# Editing a nanobody against an anti-sigma factor antagonist

The target is an anti-sigma factor antagonist from Desulfobotulus, possibly one domain of the full protein.

Target sequence: MLDIRRQNINQVEILHLQGVLNAETSPLLEEVLQQISQMPLPMVLLCVEDLEYISSAGMGCFIGAIGSIRKKGGDLRFAGMQPRVKRIFTLLDMEDFFPQFDSMEKGLASFSEGQ

Starting nanobody, numbered sequentially like the target: QVQLQESGGGLVQAGGSLRLSCAASGTTLSLGVTGWYRQAPGKERELVASIGILGRTKYADSVKGRFTISRDNAKNTVYLQMNSLKPEDTAVYYCAVLTLPPGAAVGLVEYWGQGTQVTVSS

Co-folded model of the target and the binder:
């Protein structure tokens, strides 16, 4: 089961992910990210402190979304990655591609400092 | 069921070329780090070249400028173009991918092919 809670702060779309991101649940996230990617300047922060699992389908969802978002000059960033998930990104040589932050507050601040 | 199938090996004279293919089923190579490894008799298996999720490539110093790794996402296949082959390139070549497994499991796995022999004669 995947729960997605959405809020907007300072023009940043914040998505709080809770549960499991796999082939059965990733369509829920894909739909939300596709809607956001249609915005003129999509700025997305994924808060993943409660994300328990990622499958290859879940990774594909992130890769597909960030490509579309960056084409418009936006970005997709992460906050609150659990150590196990962070290690997966490191071992896949992805840690520099996906900006990640320890907290939602730091992730939000990152969008203002790049202005 | 994940399977990696290498092809394109064989016997070739020094200075010649070969193109190795690694076709995958049961996993998507663009969602993992795929590498070509080689092992000559009596030697340890070594990384020859790798291609990452975002297309970033890496090469062993001994093959830089002669070998090129590439990926065709539509065919779910990774290639190794080997030019200017030397007898020292003689080895069994293996394709391997480091990826998240299909399904709900957490953690990375490595899948390996069976290998294809490359023999470079002088």
């Amino acid at each position: 089961m995947l729960d997605i809670r959405r809020q907007n702060i300072n023009q940043v779309e914040i998505l709080h992910l809770q549960g499991v991101l796999n082939a059965e649940t990733s369509p829920l996230l894909e739909e939300v990210l596709q809607q956001i990617s249609q915005m003129p300047l999509p700025m997305v922060l994924l808060c993943v402190e409660d994300l328990e699992y990622i499958s290859s389908a879940g990774m594909g969802c992130f890769i597909g979304a960030i490509g579309s978002i960056r084409k418009k000059g936006g970005d997709l960033r992460f906050a609150g990655m659990q150590p196990r998930v962070k290690r997966i990104f490191t071992l896949l040589d992805m840690e520099d591609f996906f900006p990640q932050f320890d907290s939602m507050e730091k992730g939000l601040a990152s969008f203002s400092e790049g202005q | 069921q994940v399977q990696l199938q290498e092809s394109g090996g064989g016997l070739v004279q020094a200075g010649g070329s070969l193109r190795l293919s690694c076709a995958a089923s049961g996993t998507t190579l663009s969602l993992g780090v795929t590498g070509w490894y080689r092992q000559a008799p009596g030697k340890e298996r070594e990384l020859v070249a790798s291609i990452g999720i975002l297309g970033r490539t890496k090469y062993a110093d001994s093959v830089k400028g002669r070998f090129t790794i590439s990926r065709d996402n539509a065919k779910n296949t990774v290639y190794l173009q080997m030019n200017s082959l030397k007898p020292e390139d003689t080895a069994v070549y293996y394709c391997a991918v480091l990826t998240l497994p299909p399904g709900a499991a957490v953690g990375l796995v490595e899948y390996w092919g069976q290998g294809t022999q490359v023999t470079v004669s002088s």

All structures here are predictions, and every verdict on binding is computed from their interfaces rather than measured.

## Design 1

Problem: How does the starting nanobody respond to L31V + L98V + L100V, in CDR1 and CDR3?

Solution: The design ranks lower and is dropped. Originally, binder L31 rests on target S56 and G60, binder L98 grazes target L91 and L92, and binder L100 lies against target S55, S56, M59 and I88. Shorter valines may not reach these surfaces, but the variant cannot be placed reliably, and no single edit can be blamed.

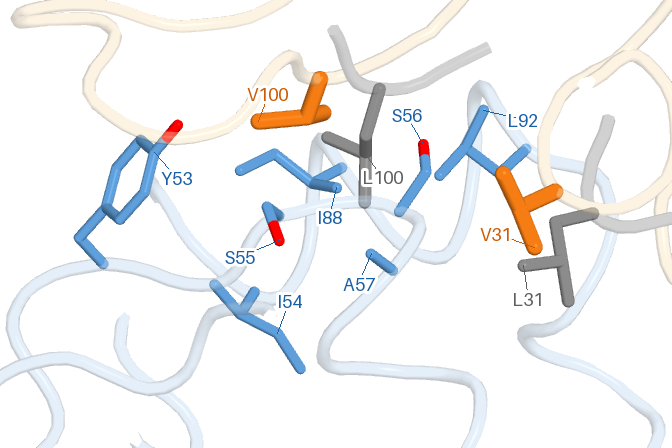
Binder edits L100V and L31V near target S55, S56 and I88, with old side chains gray, new ones orange and target residues blue. Dashes in these pictures mark polar contacts in a single prediction; the description keeps to bonds found in a majority of the models.

## Design 2

Problem: What happens with L100I alone in CDR3?

Solution: The modelled interaction gets weaker, so leucine stays. Its fit against target S55, S56, M59 and I88 gives way to an uncertain binding position. Isoleucine is just as large and hydrophobic but branches nearer the backbone, which suggests that shape matters here.

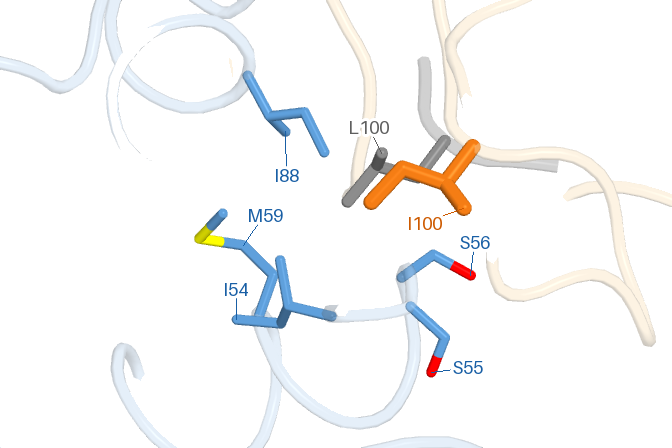
Binder edit L100I with target S55, S56, M59 and I88.

## Design 3

Problem: What does L31Y + K58R + G107L do, with an edit in each CDR?

Solution: It is predicted to destabilize the complex and is discarded. Binder L31 meets target S56 and G60, binder K58 forms a salt bridge with target D93, and binder G107 skims target I88. Arginine keeps the charge, while tyrosine and leucine add bulk. With no dependable model of the new complex, the cause stays open.

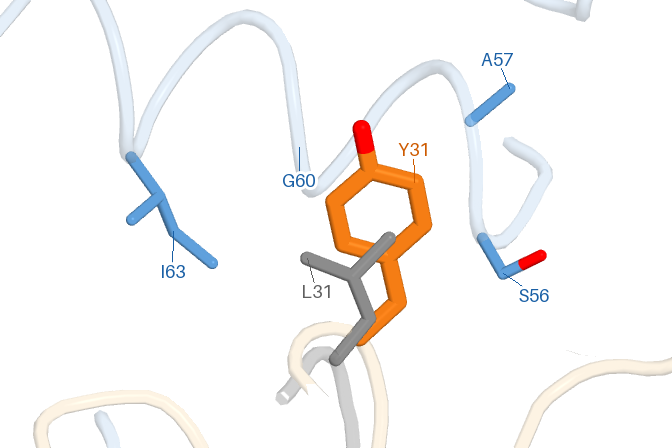
Binder edit L31Y with target S56, A57, G60 and I63.

## Design 4

Problem: How does A104L + A105P + V106P in CDR3 compare with the starting nanobody?

Solution: It ranks about level and is not adopted. Binder L104 leans on target Y53, which alanine only brushed, and binder L100 gains target L92. However, binder P105 loses a faint contact with target I54, and binder P106 keeps target Y53 but gives up target R84. Gains and losses may cancel.

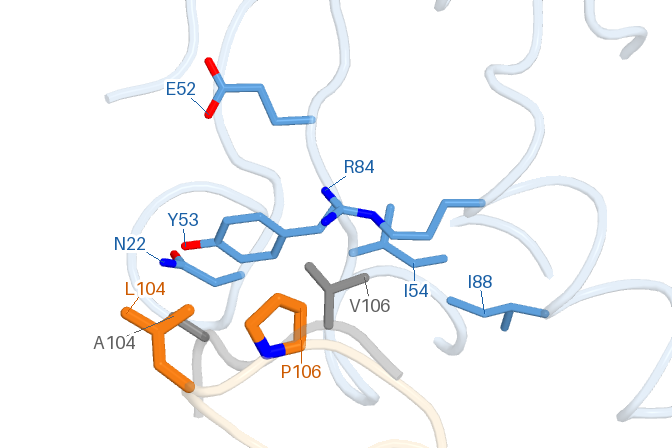
Binder edits V106P and A104L near target Y53, I54 and R84.

## Design 5

Problem: What follows from L100F + G103I + A104V in CDR3?

Solution: The modelled interaction weakens, and the edits are left behind. Binder G103 only skirts target S55, and binder A104 is at the fringe of target N22 and Y53, whereas binder L100 is closely fitted. Enlarging them all could crowd the loop, though the new arrangement is too uncertain to confirm this.

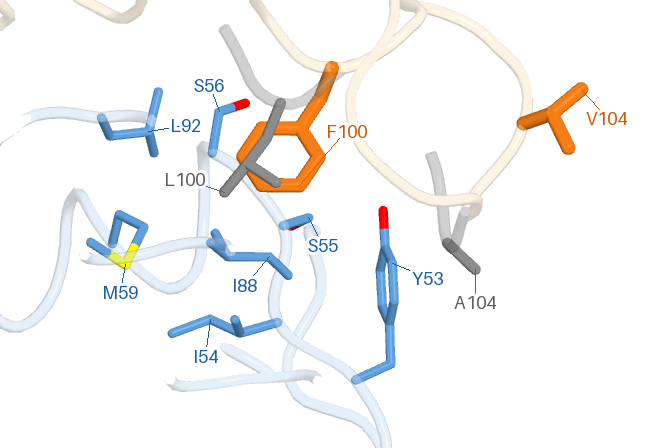
Binder edits L100F and A104V near target Y53, S55, M59 and I88.

## Design 6

Problem: How does the complex fare with T99Q + G103N + L108A in CDR3?

Solution: The design ranks lower, has no reliable docking position and is set aside. Binder T99 and G103 make only glancing contacts, but binder L108 covers target I88, L91 and L92. Alanine would leave much of that hydrophobic helix surface bare, a plausible cost that cannot be separated from the other edits.

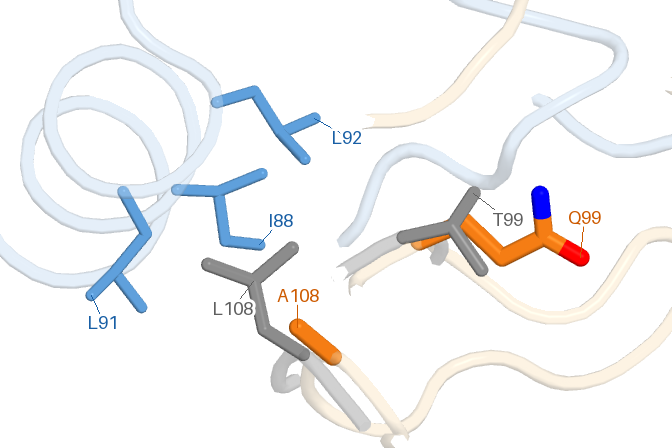
Binder edits L108A and T99Q with target I88, L91 and L92.

## Design 7

Problem: What is the effect of L31I + V33F + L54F in CDR1 and CDR2?

Solution: These edits are predicted to destabilize the complex, so the starting nanobody remains the best design so far. Binder L31 contacts target S56 and G60, binder V33 target L92, and binder L54 target M94 and F97. The replacements are all hydrophobic, yet yield no trustworthy placement, so hydrophobicity alone seems insufficient.

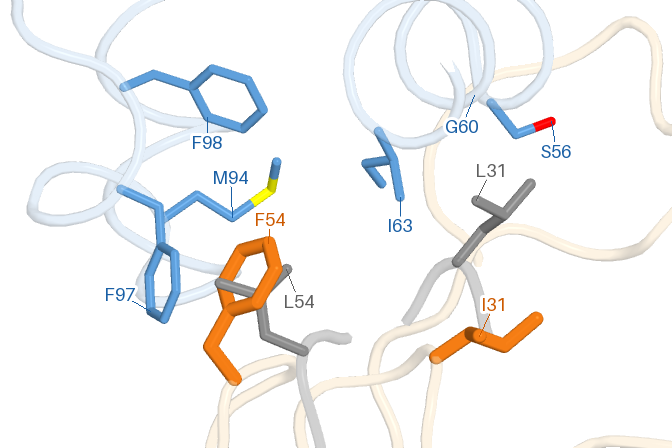
Binder edits L54F and L31I near target S56, G60, M94 and F97.

## Design 8

Problem: What does I53P do in CDR2?

Solution: The modelled interaction gets stronger, making this the best design so far. Binder I53 lay against target I63, L92 and M94, and proline retains only L92 and M94. The contacts therefore do not explain the gain. Proline restricts the backbone and may hold the loop in a suitable shape.

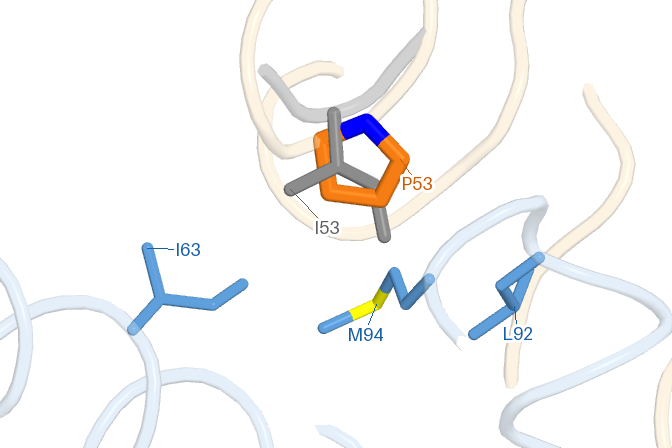
Binder edit I53P with target I63, L92 and M94.

## Design 9

Problem: With I53P in place, what comes of L54M next door in CDR2?

Solution: The design ranks far higher and becomes the best design so far. Binder L54 touched target M94 and F97, while methionine reaches target I63, F97 and F98. Binder R56 also settles against target F97. A flexible, unbranched side chain probably follows this hydrophobic surface more closely, and sulfur sits well beside aromatic rings.

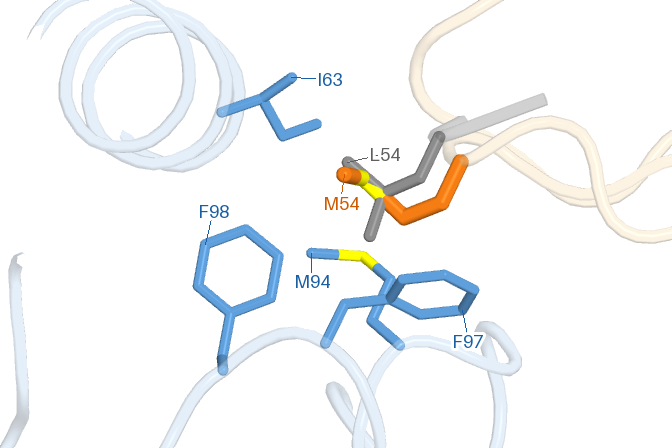
Binder edit L54M with target I63, M94, F97 and F98.

## Design 10

Problem: What happens when A105G + V106S + G107E in CDR3 joins I53P + L54M?

Solution: The combination is predicted to stabilize the complex, and all of it enters the best design so far. Binder V106 and G107 had no persistent contacts in design 9. Now binder S106 rests on target Y53 and binder E107 grazes target R84, while binder G105 stays lightly against target I54. Flexibility, a small polar side chain or attraction between opposite charges could each contribute.

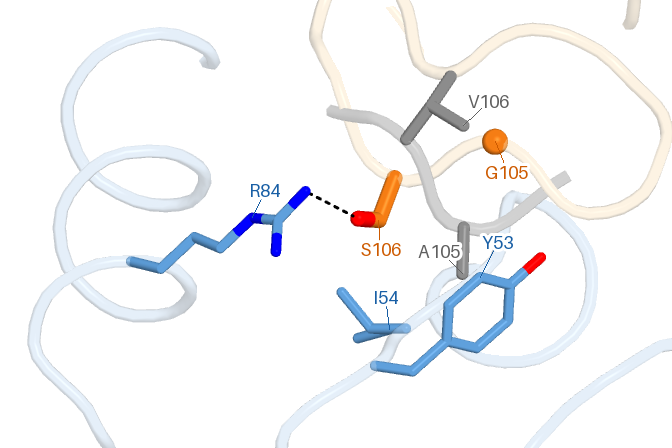
Binder edits V106S and A105G with target Y53, I54 and R84.

## Design 11

Problem: How does design 10 respond to G32N + R56K + L100A, spread across the CDRs?

Solution: The modelled interaction gets much weaker, and the edits are rejected. Before them, binder G32 skims target L92, binder R56 forms salt bridges with target D93 and D96 and lies against F97, and binder L100 meets target I54, S55, S56 and I88. Lysine lacks arginine's broad, flat tip, and alanine removes most of leucine's surface. Either might matter, but the variant's position is too uncertain to tell.

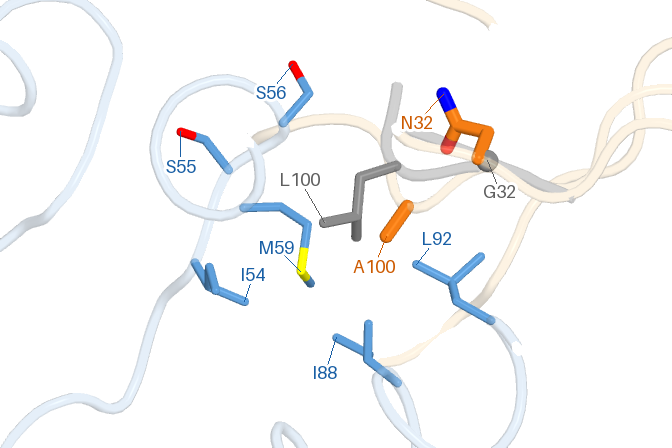
Binder edits L100A and G32N, with the variant laid onto the earlier design's pose, near target S55, S56, I88 and L92.

## Design 12

Problem: What does S106L in CDR3 do to design 10?

Solution: It ranks lower, so serine is kept. Binder S106 sits against target Y53, whereas leucine contacts target R84 and I88 instead. Contact with the Y53 loop may be worth more here than added hydrophobic bulk against the helix.

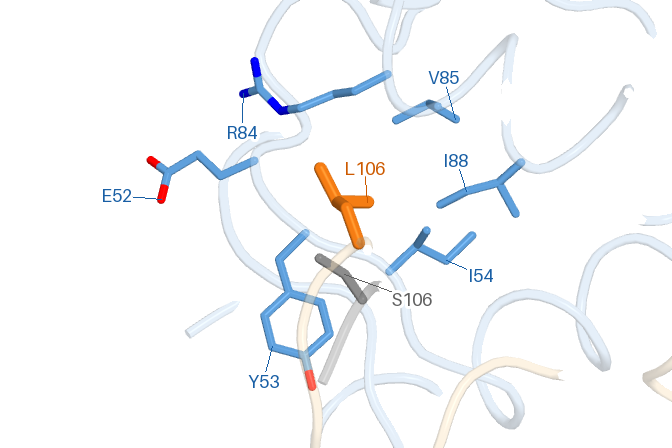
Binder edit S106L with target Y53, R84 and I88.

## Design 13

Problem: What is the result of L31N in CDR1?

Solution: The edit is predicted to destabilize the complex greatly and is not kept. Asparagine still touches target S56 and adds a hydrogen bond to its backbone, but loses leucine's contact with target G60. Glycine leaves a flat patch on the helix that probably suits a nonpolar cover, and the hydrogen bond may not repay the cost of taking an amide out of water.

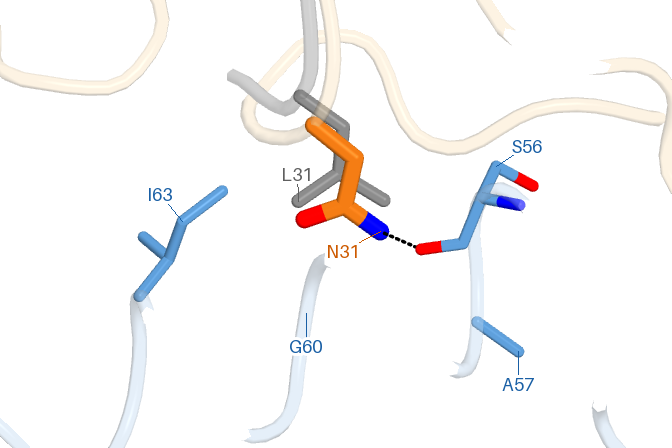
Binder edit L31N with target S56, A57, G60 and I63.

## Design 14

Problem: How does P101Y in CDR3 compare with the best design so far?

Solution: The modelled interaction is essentially unchanged, and proline stays. Binder P101 only brushes target S56, and tyrosine finds no lasting partner. Elsewhere, binder S106 gains a hydrogen bond to the backbone of target I54, while binder L31 leaves target G60 and binder R56 loses its close packing with target D93. These shifts may offset each other.

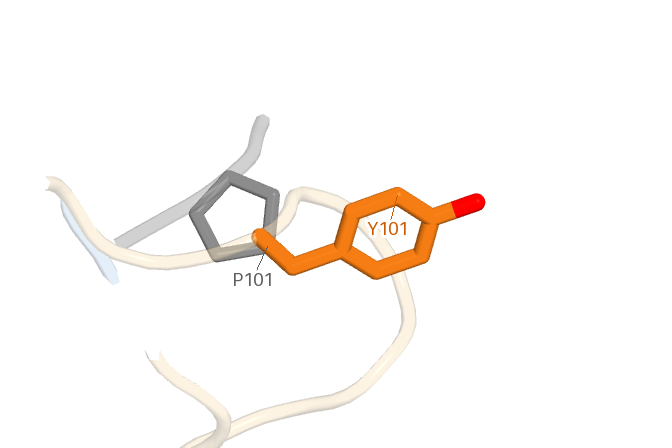
Binder edit P101Y, with no target residue close enough to be drawn.

## Design 15

Problem: What happens with L31W in CDR1?

Solution: The design ranks lower, and leucine is retained. Tryptophan keeps target S56 and G60 and spreads onto A57 and I63, while binder S106 gains target R84. However, binder M54 loses target I63. The large ring may displace a better-fitting neighbour, so wider contact need not mean a better interface.

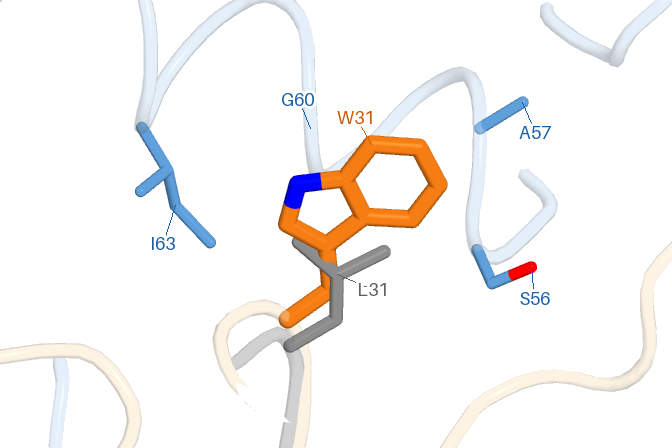
Binder edit L31W with target S56, A57, G60 and I63.

## Design 16

Problem: What does G105P change in CDR3?

Solution: The ranking hardly moves, so glycine remains. A faint contact with target I54 is exchanged for one with target Y53, and binder S106 gains a hydrogen bond to the backbone of target I54. Since glycine and proline fare alike, flexibility here seems unlikely to explain the gain in design 10.

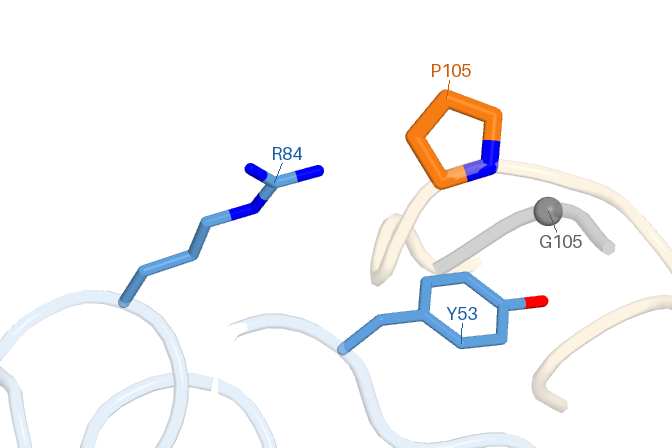
Binder edit G105P with target Y53 and R84.

## Design 17

Problem: How does the complex fare with E107W in CDR3?

Solution: The modelled interaction becomes far weaker, and glutamate is kept. Both side chains merely graze target R84. Binder S106 gains the hydrogen bond to the backbone of target I54, and binder L31 loses target G60, but both shifts also occurred without penalty in design 14. The contacts thus explain little, and lost attraction to target R84 or awkward bulk may be responsible.

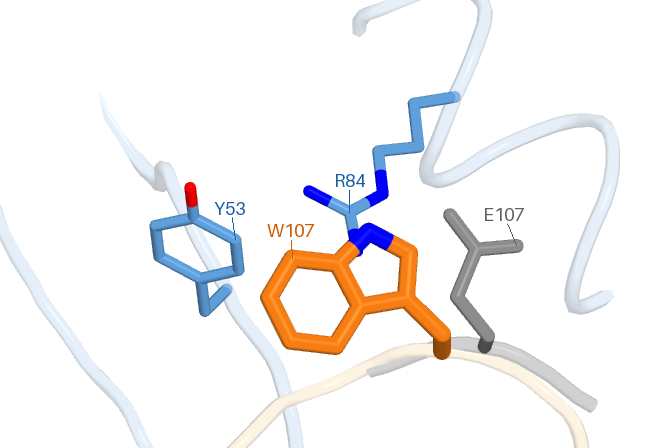
Binder edit E107W with target Y53 and R84.

## Design 18

Problem: What is the effect of P53A + G103D + L108F in CDR2 and CDR3?

Solution: The design ranks far lower and is discarded. Binder A53 keeps target M94 but loses L92, binder D103 grazes target A23 where glycine grazed S55, and binder F108 keeps leucine's partners, target I88, L91 and L92. Binder L31 also loses target G60, and binder S106 loses target Y53. The fit appears to loosen in several places, with no edit isolated as the cause.

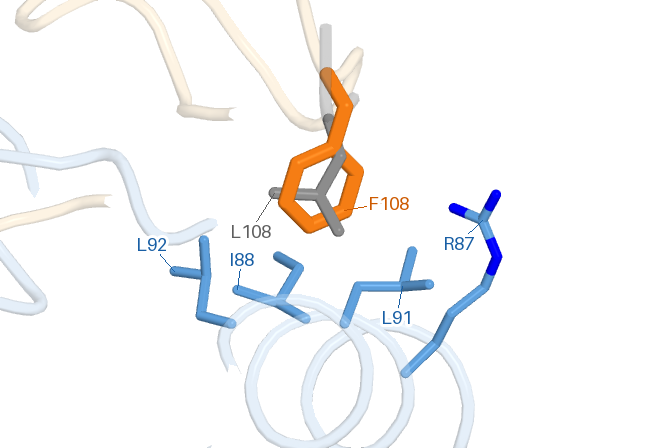
Binder edit L108F with target R87, I88, L91 and L92.

## The resulting nanobody

Design 10 is the best overall, carrying I53P + L54M + A105G + V106S + G107E. It ranks far higher than the starting nanobody, and its interface is predicted with confidence.

Final sequence: QVQLQESGGGLVQAGGSLRLSCAASGTTLSLGVTGWYRQAPGKERELVASIGPMGRTKYADSVKGRFTISRDNAKNTVYLQMNSLKPEDTAVYYCAVLTLPPGAGSELVEYWGQGTQVTVSS

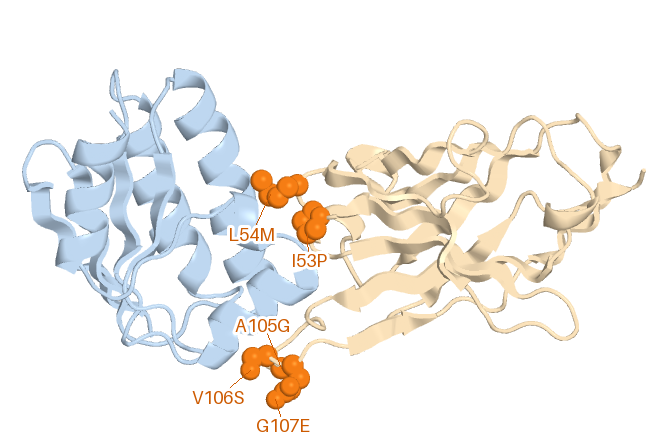
The whole final complex, with the target pale blue, the binder pale orange and side chains that differ from the start as orange spheres.

## What this target wants from a binder

The predictions favor nonpolar side chains of the right shape over the target's helices. Binder L31 covers target S56 and G60, and binder L100 fits against target I54, S55, S56 and I88. Binder V33, L98 and L108 share the patch formed by target I88, L91 and L92, although none of these three was edited alone.

In CDR2, the models favor binder P53 against target L92 and M94, and especially the flexible binder M54 against target I63, F97 and F98. Positive side chains complement the acidic residues nearby: binder R56 pairs with target D93 and D96, and binder K58 with target D93.

Along the edge of the site, the predictions favor a small binder S106 beside target Y53, to which the backbone of binder A104 forms a hydrogen bond, and an acidic binder E107 near target R84. Binder positions 101 and 105 appear more tolerant.

The edits to avoid, by these predictions, are asparagine or tryptophan at binder position 31, isoleucine at 100, leucine at 106 and tryptophan at 107. Extra bulk or a new hydrogen bond is not enough to strengthen the modelled interaction when it comes at the expense of an existing fit.